Design review of an antibody Fv against a THAP-type domain protein

A proline stands at the start of a helix in the target, a THAP-type domain-containing protein from Nitrospirota. Just before it come three arginines, a lysine and a glycine, and just after it a mix of polar and hydrophobic side chains.

Target sequence: MHDLTCLIKGCQARVYAPAGTHSICREHFLNFLTWRRRKGPQMFLKYAGMTMEERDPFVAEWANTIRVEEVPTAAVPKS

Starting Fv: VH: QVKLVESGGGVVQPGRSLRLSCEASGFTFDDDHDHWVRQAPGKGLEWVAVISSDGRVKYYADSVKGRFTISRDNSKNTVFMQMDSLRAEDTAVYYCHRGNWDDDYANDYWGQGTLVTVSS VL: DIQMTQSPSTLSASVGDRVTITCRASQSVVEWLAWYQQKAGKAPKLLIYKASNLQSGVPSRFSGSGSETDFTLTISSLQPDDVATYYCQQLYTPPFTFGQGTKVEIK

Predicted complex (target, then binder):
């Protein structure tokens, strides 16, 4: 059984592809691919040859660039 | 400082094979990638293939995919290209190119080129 | 594949002229573009990397600009030593395609 959830916090889209040892949806897959290409050919070629575990730090770096909308709790409206 | 020397070019009939070598001497950088770039007589540059420094990643131009194989032997600091099923349109000077660049610097090393002529 | 189109194909100019060569990519390559100079009978030589960075040892009269799809190589004051063919190459995604070249001559 291979029901996996997208790595991106708050994303509920169906899993499409691996990202390191994690899984991501199609939209985030395309976003991550673009992110890797924009980093340049050195990064792009290096990543392509990595194991899943070697990829995880780069997946984490990319995932930190993804904006997740959150509504602040009661502390925001004080005052 | 880094010197690249290609060898293995020559005249062959269509359908035959050749193996090119590119031997590097001098300091080498761990992250430099190796490319083959060719230039038909009187024509422009055409990118052919790349191999990563550790040999795990290879890409080819569509015109050579399935016929050419790039490889490397890091103990000899040498990159190879096996060229099978050669065609007349493969006639060119073949350069090896070792390079990499980031925001602050670039490495750019070229060999002198080796001529491959495919003629009946 | 990303096609790289250079303009013009041939350029004649006088010593001291400002020379501009353009390179257009069929889709965005961000800034992953290099410019090379090739003199007759010799291997290419890198002039500009990452669109605008001048390679060590290249005269400061050479400069590069642009991003995404439209790139320019400029020679601020053409010298006799600049007679050569110039190529752009995208290094964004394989295959790492070259432009068709621009031959620069002194008239």
């Amino acid at each position: 059984m291979h029901d996996l959830t997208c790595l991106i916090k708050g994303c509920q889209a169906r899993v499409y592809a691996p990202a390191g040892t994690h899984s991501i949806c199609r939209e985030h897959f395309l976003n991550f691919l673009t992110w890797r290409r924009r980093k340049g050919p050195q990064m792009f070629l290096k990543y392509a040859g990595m194991t899943m575990e070697e990829r995880d730090p780069f997946v984490a770096e990319w995932a930190n660039t993804i904006r997740v909308e959150e509504v602040p709790t009661a502390a925001v409206p004080k005052s | 400082q880094v010197k690249l020397v290609e060898s293995g070019g020559g005249v062959v009939q269509p359908g035959r094979s050749l193996r090119l070598s590119c031997e590097a001497s001098g300091f080498t950088f761990d992250d430099d990638h190796d490319h083959w770039v060719r230039q038909a007589p009187g024509k422009g540059l055409e990118w052919v293939a790349v191999i990563s420094s550790d040999g795990r990643v290879k890409y080819y131009a569509d015109s050579v995919k399935g016929r050419f194989t790039i490889s490397r032997d890091n103990s000899k600091n040498t990159v190879f290209m096996q060229m099978d099923s050669l065609r007349a349109e493969d006639t060119a000077v073949y350069y090896c190119h070792r390079g990499n660049w980031d925001d602050d610097y670039a490495n750019d090393y070229w060999g002198q080129g080796t001529l491959v002529t495919v003629s009946s | 594949d990303i096609q790289m189109t250079q303009s013009p194909s041939t350029l004649s100019a006088s010593v001291g002229d400002r020379v501009t060569i353009t390179c257009r990519a069929s889709q965005s390559v961000v800034e992953w573009l290099a410019w090379y100079q090739q003199k007759a009978g010799k291997a290419p030589k890198l002039l500009i990397y990452k669109a605008s960075n001048l390679q060590s040892g290249v005269p400061s009269r050479f400069s590069g600009s642009g991003s995404e799809t439209d790139f320019t190589l400029t020679i601020s004051s053409l010298q006799p030593d600049d007679v050569a063919t110039y190529y752009c190459q995208q290094l964004y995604t394989p295959p790492f395609t070259f432009g068709q070249g621009t031959k620069v001559e002194i008239k």

All structures and outcomes here are model predictions, and none has been checked by experiment. Binder residues are marked VH or VL, and unmarked residues belong to the target. Numbering runs sequentially along each chain and follows no antibody scheme. Each mutant is made from and compared with the best design so far, called the working design.

The first mutant combines VH Y59->Q in CDR-H2 with VL Y92->R in CDR-L3. The starting Fv has no reliable placement on the target, so neither tyrosine can be assigned contacts. The mutant comes out behind in the prediction. Its own placement is also uncertain, which leaves no structural explanation.

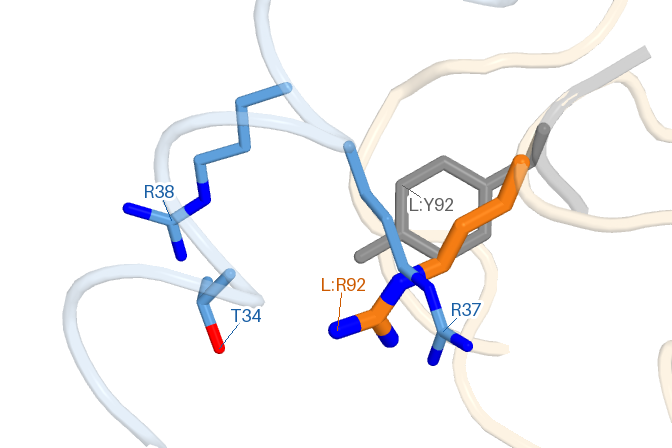
VL Y92->R near target T34, R37 and R38, with the old side chain gray, the new one orange and the target residues blue. The close-ups each come from a single predicted structure, whose polar contacts are dashed; the text counts only contacts that most of the models share.

VH Y59->A is next paired with VL L91->F, again with no dependable contacts for the old residues. This mutant is expected to be a weaker binder. The model cannot settle on a pose for it either, and the starting Fv remains the working design.

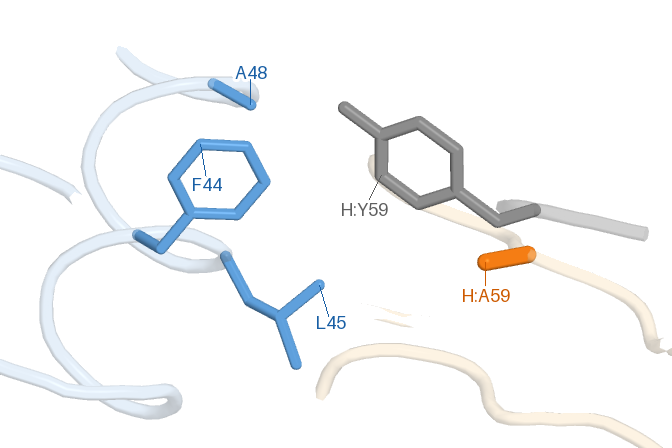
VH Y59->A with target F44, L45 and A48.

VH H33->N in CDR-H1, VH S52->A and VL F96->Y go together into the same unplaced Fv. The result is predicted to bind more tightly, and all three edits are kept. A definite pose emerges, in which VH N33 hydrogen-bonds to Q42 and rests against L45. VH A52 grazes L45, and VL Y96 lightly meets P41, F44 and L45. A compact amide plausibly suits this junction of polar and hydrophobic surface, though the gain belongs to the set.

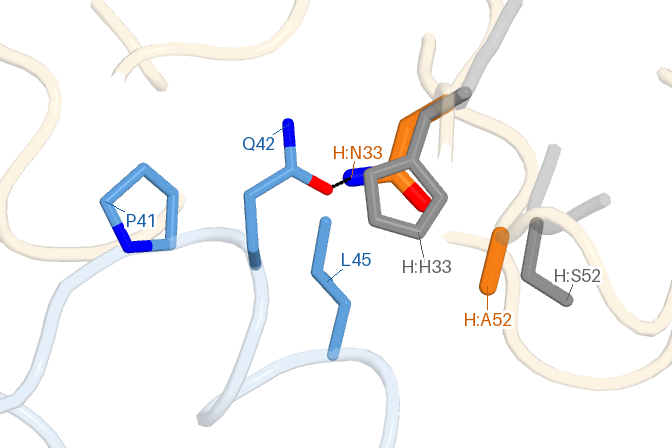
VH H33->N and VH S52->A with target P41, Q42 and L45.

VH R56->T and VL Y92->F replace an arginine that skims G49 and a tyrosine that lies against R37 and R38. Predicted binding weakens, and the edits are dropped. The Fv docks differently, with VL F92 against target F29 and L33, and VH T56 just reaching K46. Losing the hydroxyl may steer the ring toward a more hydrophobic patch, but losing the arginine could also drive the shift.

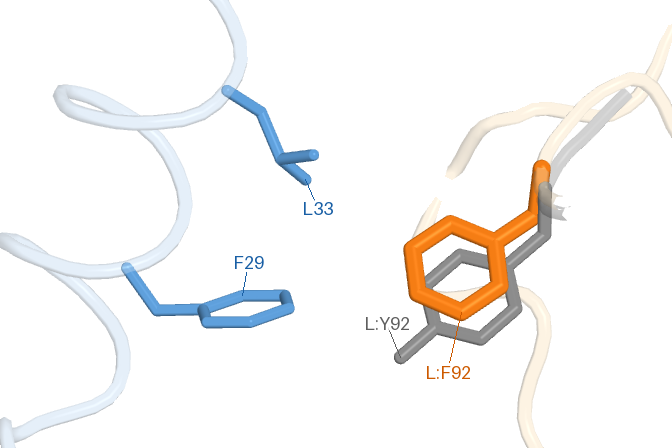
VL Y92->F with target F29 and L33, the old binder laid onto the new pose.

VH D31->E and VL Y96->I alter two light contacts, the aspartate's with Q42 and K46 and the tyrosine's with P41, F44 and L45. The prediction is essentially unchanged, so the working design stays. Neither new residue holds a lasting contact. VH V50 and VH V57 close on L45, and VH Y59 hydrogen-bonds to the F44 backbone, while Q42 loses its bond to VH N33 and its packing with VH N100. These shifts may roughly cancel.

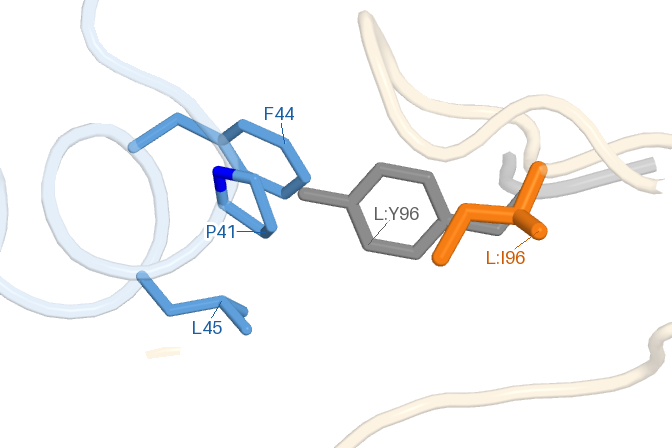
VL Y96->I with target P41, F44 and L45.

The next mutant carries VH D54->S, VH W101->Y in CDR-H3, and VL T93->I. Beforehand, the aspartate grazes G49, the tryptophan grazes Q42, and the threonine both packs against and hydrogen-bonds to R37. It comes out ahead in the prediction and becomes the working design. VL I93 keeps the packing without the bond, VH S54 still skims G49, VH Y101 has no stable partner, and VH A52 settles against L45. The aliphatic stem of R37 may be well served by a hydrophobic neighbor, although no edit is isolated.

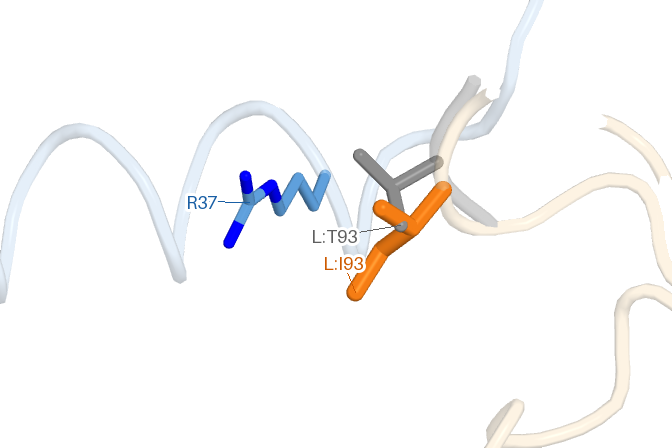
VL T93->I beside target R37.

VH N33->H, VL Y92->F and VL I93->D change the asparagine on Q42 and L45, the tyrosine on R37 and R38, and the isoleucine on R37. This combination is predicted to bind far more weakly. Yet VH H33 packs against Q42 and L45 and bonds to the Q42 backbone, VL F92 retains both arginines, and VL D93 adds a salt bridge to R37. The contacts do not explain the loss, and they show that a new salt bridge need not mean a better design.

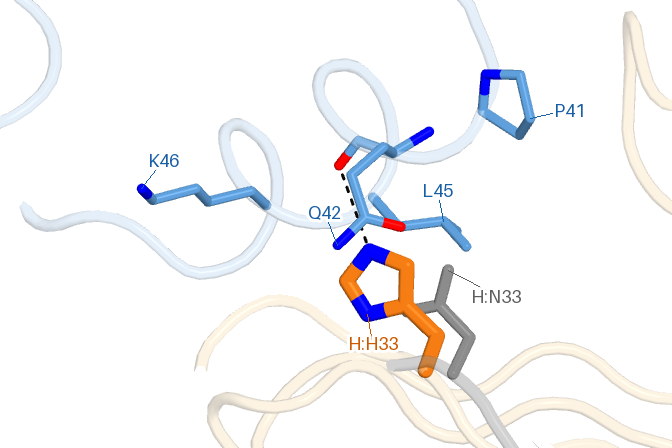
VH N33->H with target P41, Q42, L45 and K46.

VH F29->S replaces a residue with no lasting target contact, and VH G99->T one that only brushes Q42. A stronger binder is expected, and both edits carry forward. The new residues touch the target no more than the old ones did. Any benefit may come through the shape of CDR-H1 or CDR-H3, since threonine, for example, restricts a backbone more than glycine does.

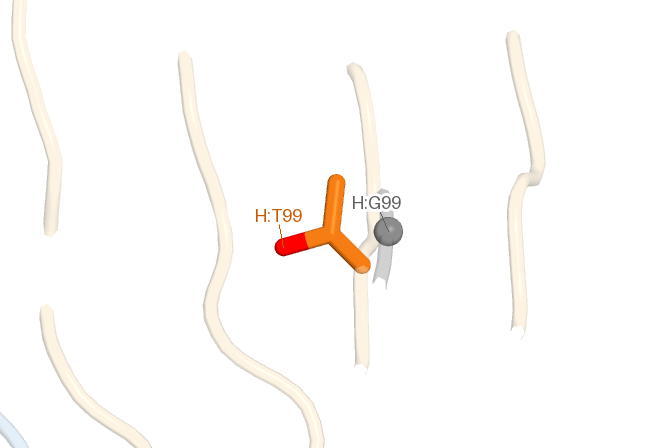
VH G99->T, with no target residue near enough to draw.

VH A52->R, VL W32->Y in CDR-L1, and VL Y96->Q come next. The alanine sits against L45, and the tyrosine skims P41, F44 and L45. The tryptophan covers K39, G40 and P41 and hydrogen-bonds to the R38 backbone. The mutant falls far behind in the prediction and has no trustworthy pose. A smaller ring may fail to span the turn, or the arginine may crowd L45.

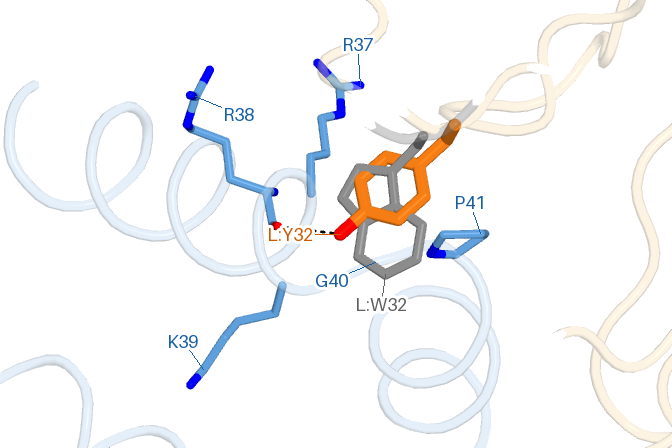
VL W32->Y with target R37, R38, K39, G40 and P41.

VL W32->S and VL Y96->D revisit those same VL contacts, alongside VH Y101->N, where the tyrosine's backbone now bonds to Q42. Modelled binding is much weaker, and the Fv cannot be placed with confidence. Serine offers almost none of the indole's flat surface, a plausible cause, though a charge near hydrophobic F44 and L45 could also be costly.

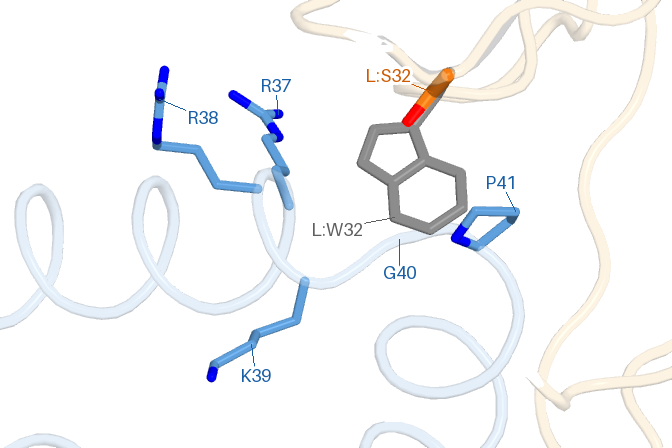
VL W32->S with target R37 through P41, the mutant laid onto the earlier design's pose.

VH D31->L, VH N33->S and VH Y59->L act along the helix after the turn. The aspartate forms a salt bridge with K46 and bonds to Q42 through its own backbone, while the other two residues press on L45. The mutant is expected to be a much weaker binder. VH L31 merely packs against K46, and VH S33 and VH L59 hardly reach L45. Lost polar pairing and a less covered L45 probably both contribute.

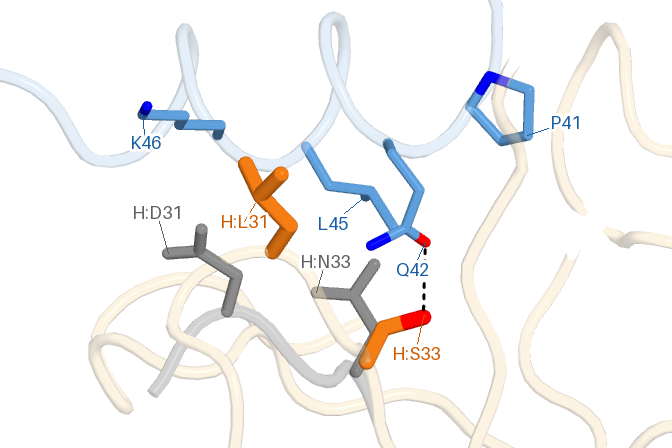
VH D31->L and VH N33->S with target P41, Q42, L45 and K46.

VL W32->E and VL Y92->Q exchange the two aromatics that cover R37 through P41 for polar side chains. The prediction puts this mutant far behind, with no reliable pose. Glutamate might seem a natural partner for so basic a stretch, but broad ring surfaces appear to matter more here than complementary charge.

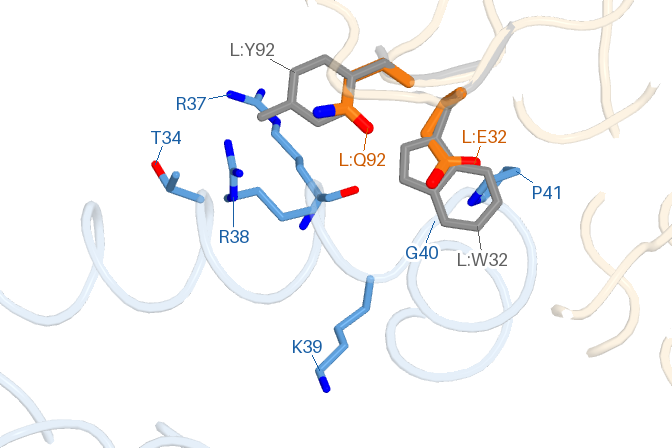
VL W32->E and VL Y92->Q with target T34 and R37 through P41, the mutant laid onto the earlier design's pose.

VH D31->Y, VH N33->L and VH S54->Q replace the aspartate paired with Q42 and K46, the asparagine on L45, and the serine at the edge of G49. Binding is predicted to be far weaker. VH Y31 lies against Q42 and K46, VH L33 meets P41, Q42 and L45, and VH Q54 grazes K46. Neighbors rearrange, with VH V50 and VH V57 replacing VH A52 on L45, and VL L91 losing its packing on P41. The added bulk seemingly fails to repay the lost polar bonds.

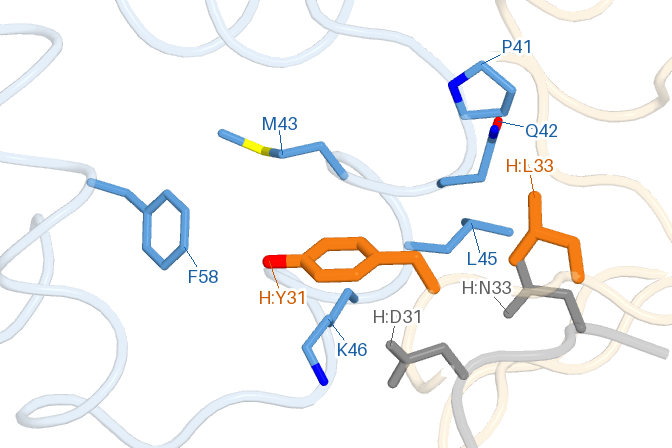
VH N33->L and VH D31->Y with target residues including P41, Q42, L45 and K46.

VH Y59->M, VL L91->V and VL Y92->I change the residues resting on L45, on P41, and on R37 and R38, respectively. This mutant also comes out far behind in the prediction. VH M59 and VL V91 keep their partners, but VL I92 reaches only R37, and VH A52 loses its packing on L45. A new salt bridge from VL E68 to R38 does not rescue it, perhaps because these side chains cover less surface.

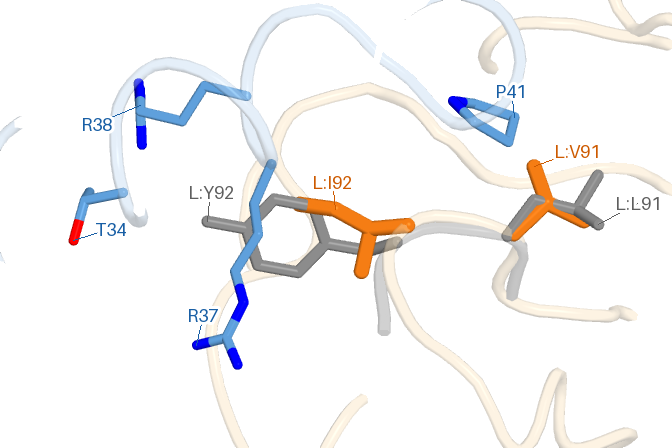
VL Y92->I and VL L91->V with target T34, R37, R38 and P41.

VH G55->P and VL P94->L edit two loop positions without persistent target contacts. The pair is predicted to bind more tightly and enters the working design. VH P55 stays off the target, VL L94 lightly touches F44 and L45, and VL Y96 now packs against P41, while VH A52 eases away from L45. Adding one proline and removing another may reshape the loops for a better fit.

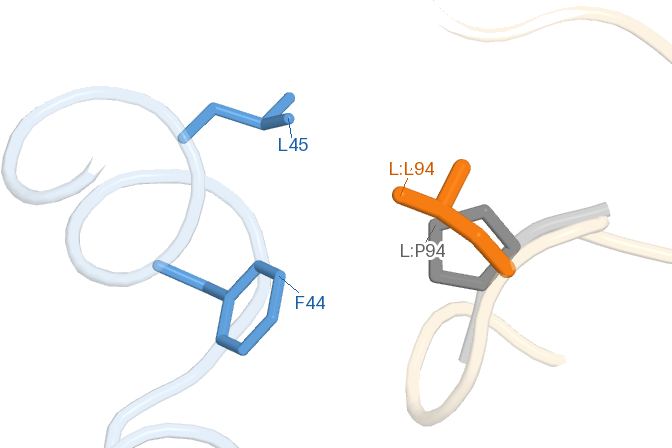
VL P94->L with target F44 and L45.

VH D31->N and VH N100->T alter the aspartate that engages Q42 and K46 and an asparagine lying against Q42. Predicted binding holds about level, and the edits are not adopted. VH N31 keeps the backbone bond and VH T100 keeps the packing. The K46 salt bridge disappears, which suggests it is dispensable, unless the threonine compensates.

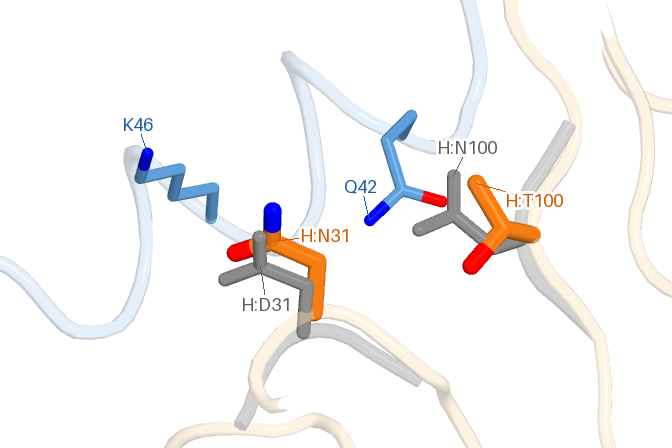
VH D31->N and VH N100->T with target Q42 and K46.

VH N33->F and VH Y101->S replace an asparagine that hydrogen-bonds to Q42 and touches L45, and a tyrosine whose backbone bonds to Q42. A weaker binder is expected. VH F33 packs against Q42, L45 and K46, and VH S101 only brushes Q42. Both hydrogen bonds go, as do those from VH D31 to Q42 and from VH R56 to G49. VH V50 and VH Y105 gain packing, but this seems a poor trade for the polar network.

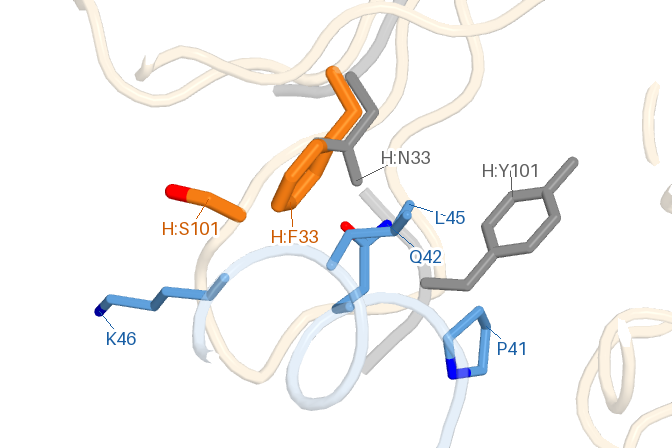
VH N33->F and VH Y101->S with target P41, Q42, L45 and K46.

The best design overall is the one completed by VH G55->P and VL P94->L. It also carries VH F29->S, VH H33->N, VH S52->A, VH D54->S, VH G99->T, VH W101->Y, VL T93->I and VL F96->Y. It comes out far ahead of the starting Fv in the prediction, with a confidently modelled interface.

Final Fv: VH: QVKLVESGGGVVQPGRSLRLSCEASGFTSDDDNDHWVRQAPGKGLEWVAVIASSPRVKYYADSVKGRFTISRDNSKNTVFMQMDSLRAEDTAVYYCHRTNYDDDYANDYWGQGTLVTVSS VL: DIQMTQSPSTLSASVGDRVTITCRASQSVVEWLAWYQQKAGKAPKLLIYKASNLQSGVPSRFSGSGSETDFTLTISSLQPDDVATYYCQQLYILPYTFGQGTKVEIK

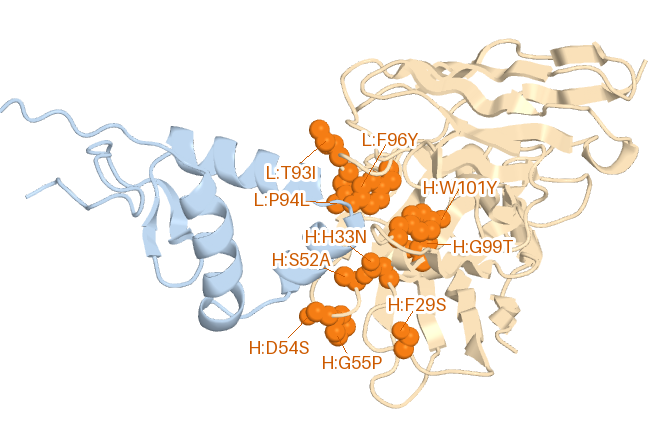
The whole final complex, with the target pale blue, the binder pale orange and side chains that differ from the start as orange spheres.

The predictions favor a binder that covers the basic stretch and proline turn with large VL side chains. VL W32 spans K39 to P41 and bonds to the R38 backbone, VL Y92 lies on R37 and R38, and VL I93 and VL V30 flank those arginines. VL L91 and VL Y96 enclose P41.

Along the following helix, the predictions favor polar partners for Q42 and close packing on L45. A compact amide at VH 33 supplies both, supported by backbone bonds from VH D31 and VH Y101 to Q42 and by the VH Y59 ring on L45. Farther along, VH V57 meets A48, VH S54 meets G49, and VH R56 bonds to the backbone of G49 and M50. VH 31 appears to tolerate aspartate, glutamate or asparagine.

The changes to avoid are replacing VL W32, VL Y92 or VH Y59, putting leucine or tyrosine at VH 31, and giving up the asparagine at VH 33. Every mutant that does so falls behind in the prediction, although each carries other edits, so these preferences are inferred from recurring patterns. The favored route is to preserve the aromatic cover and the hydrogen bonds to Q42 while varying the loop positions around them.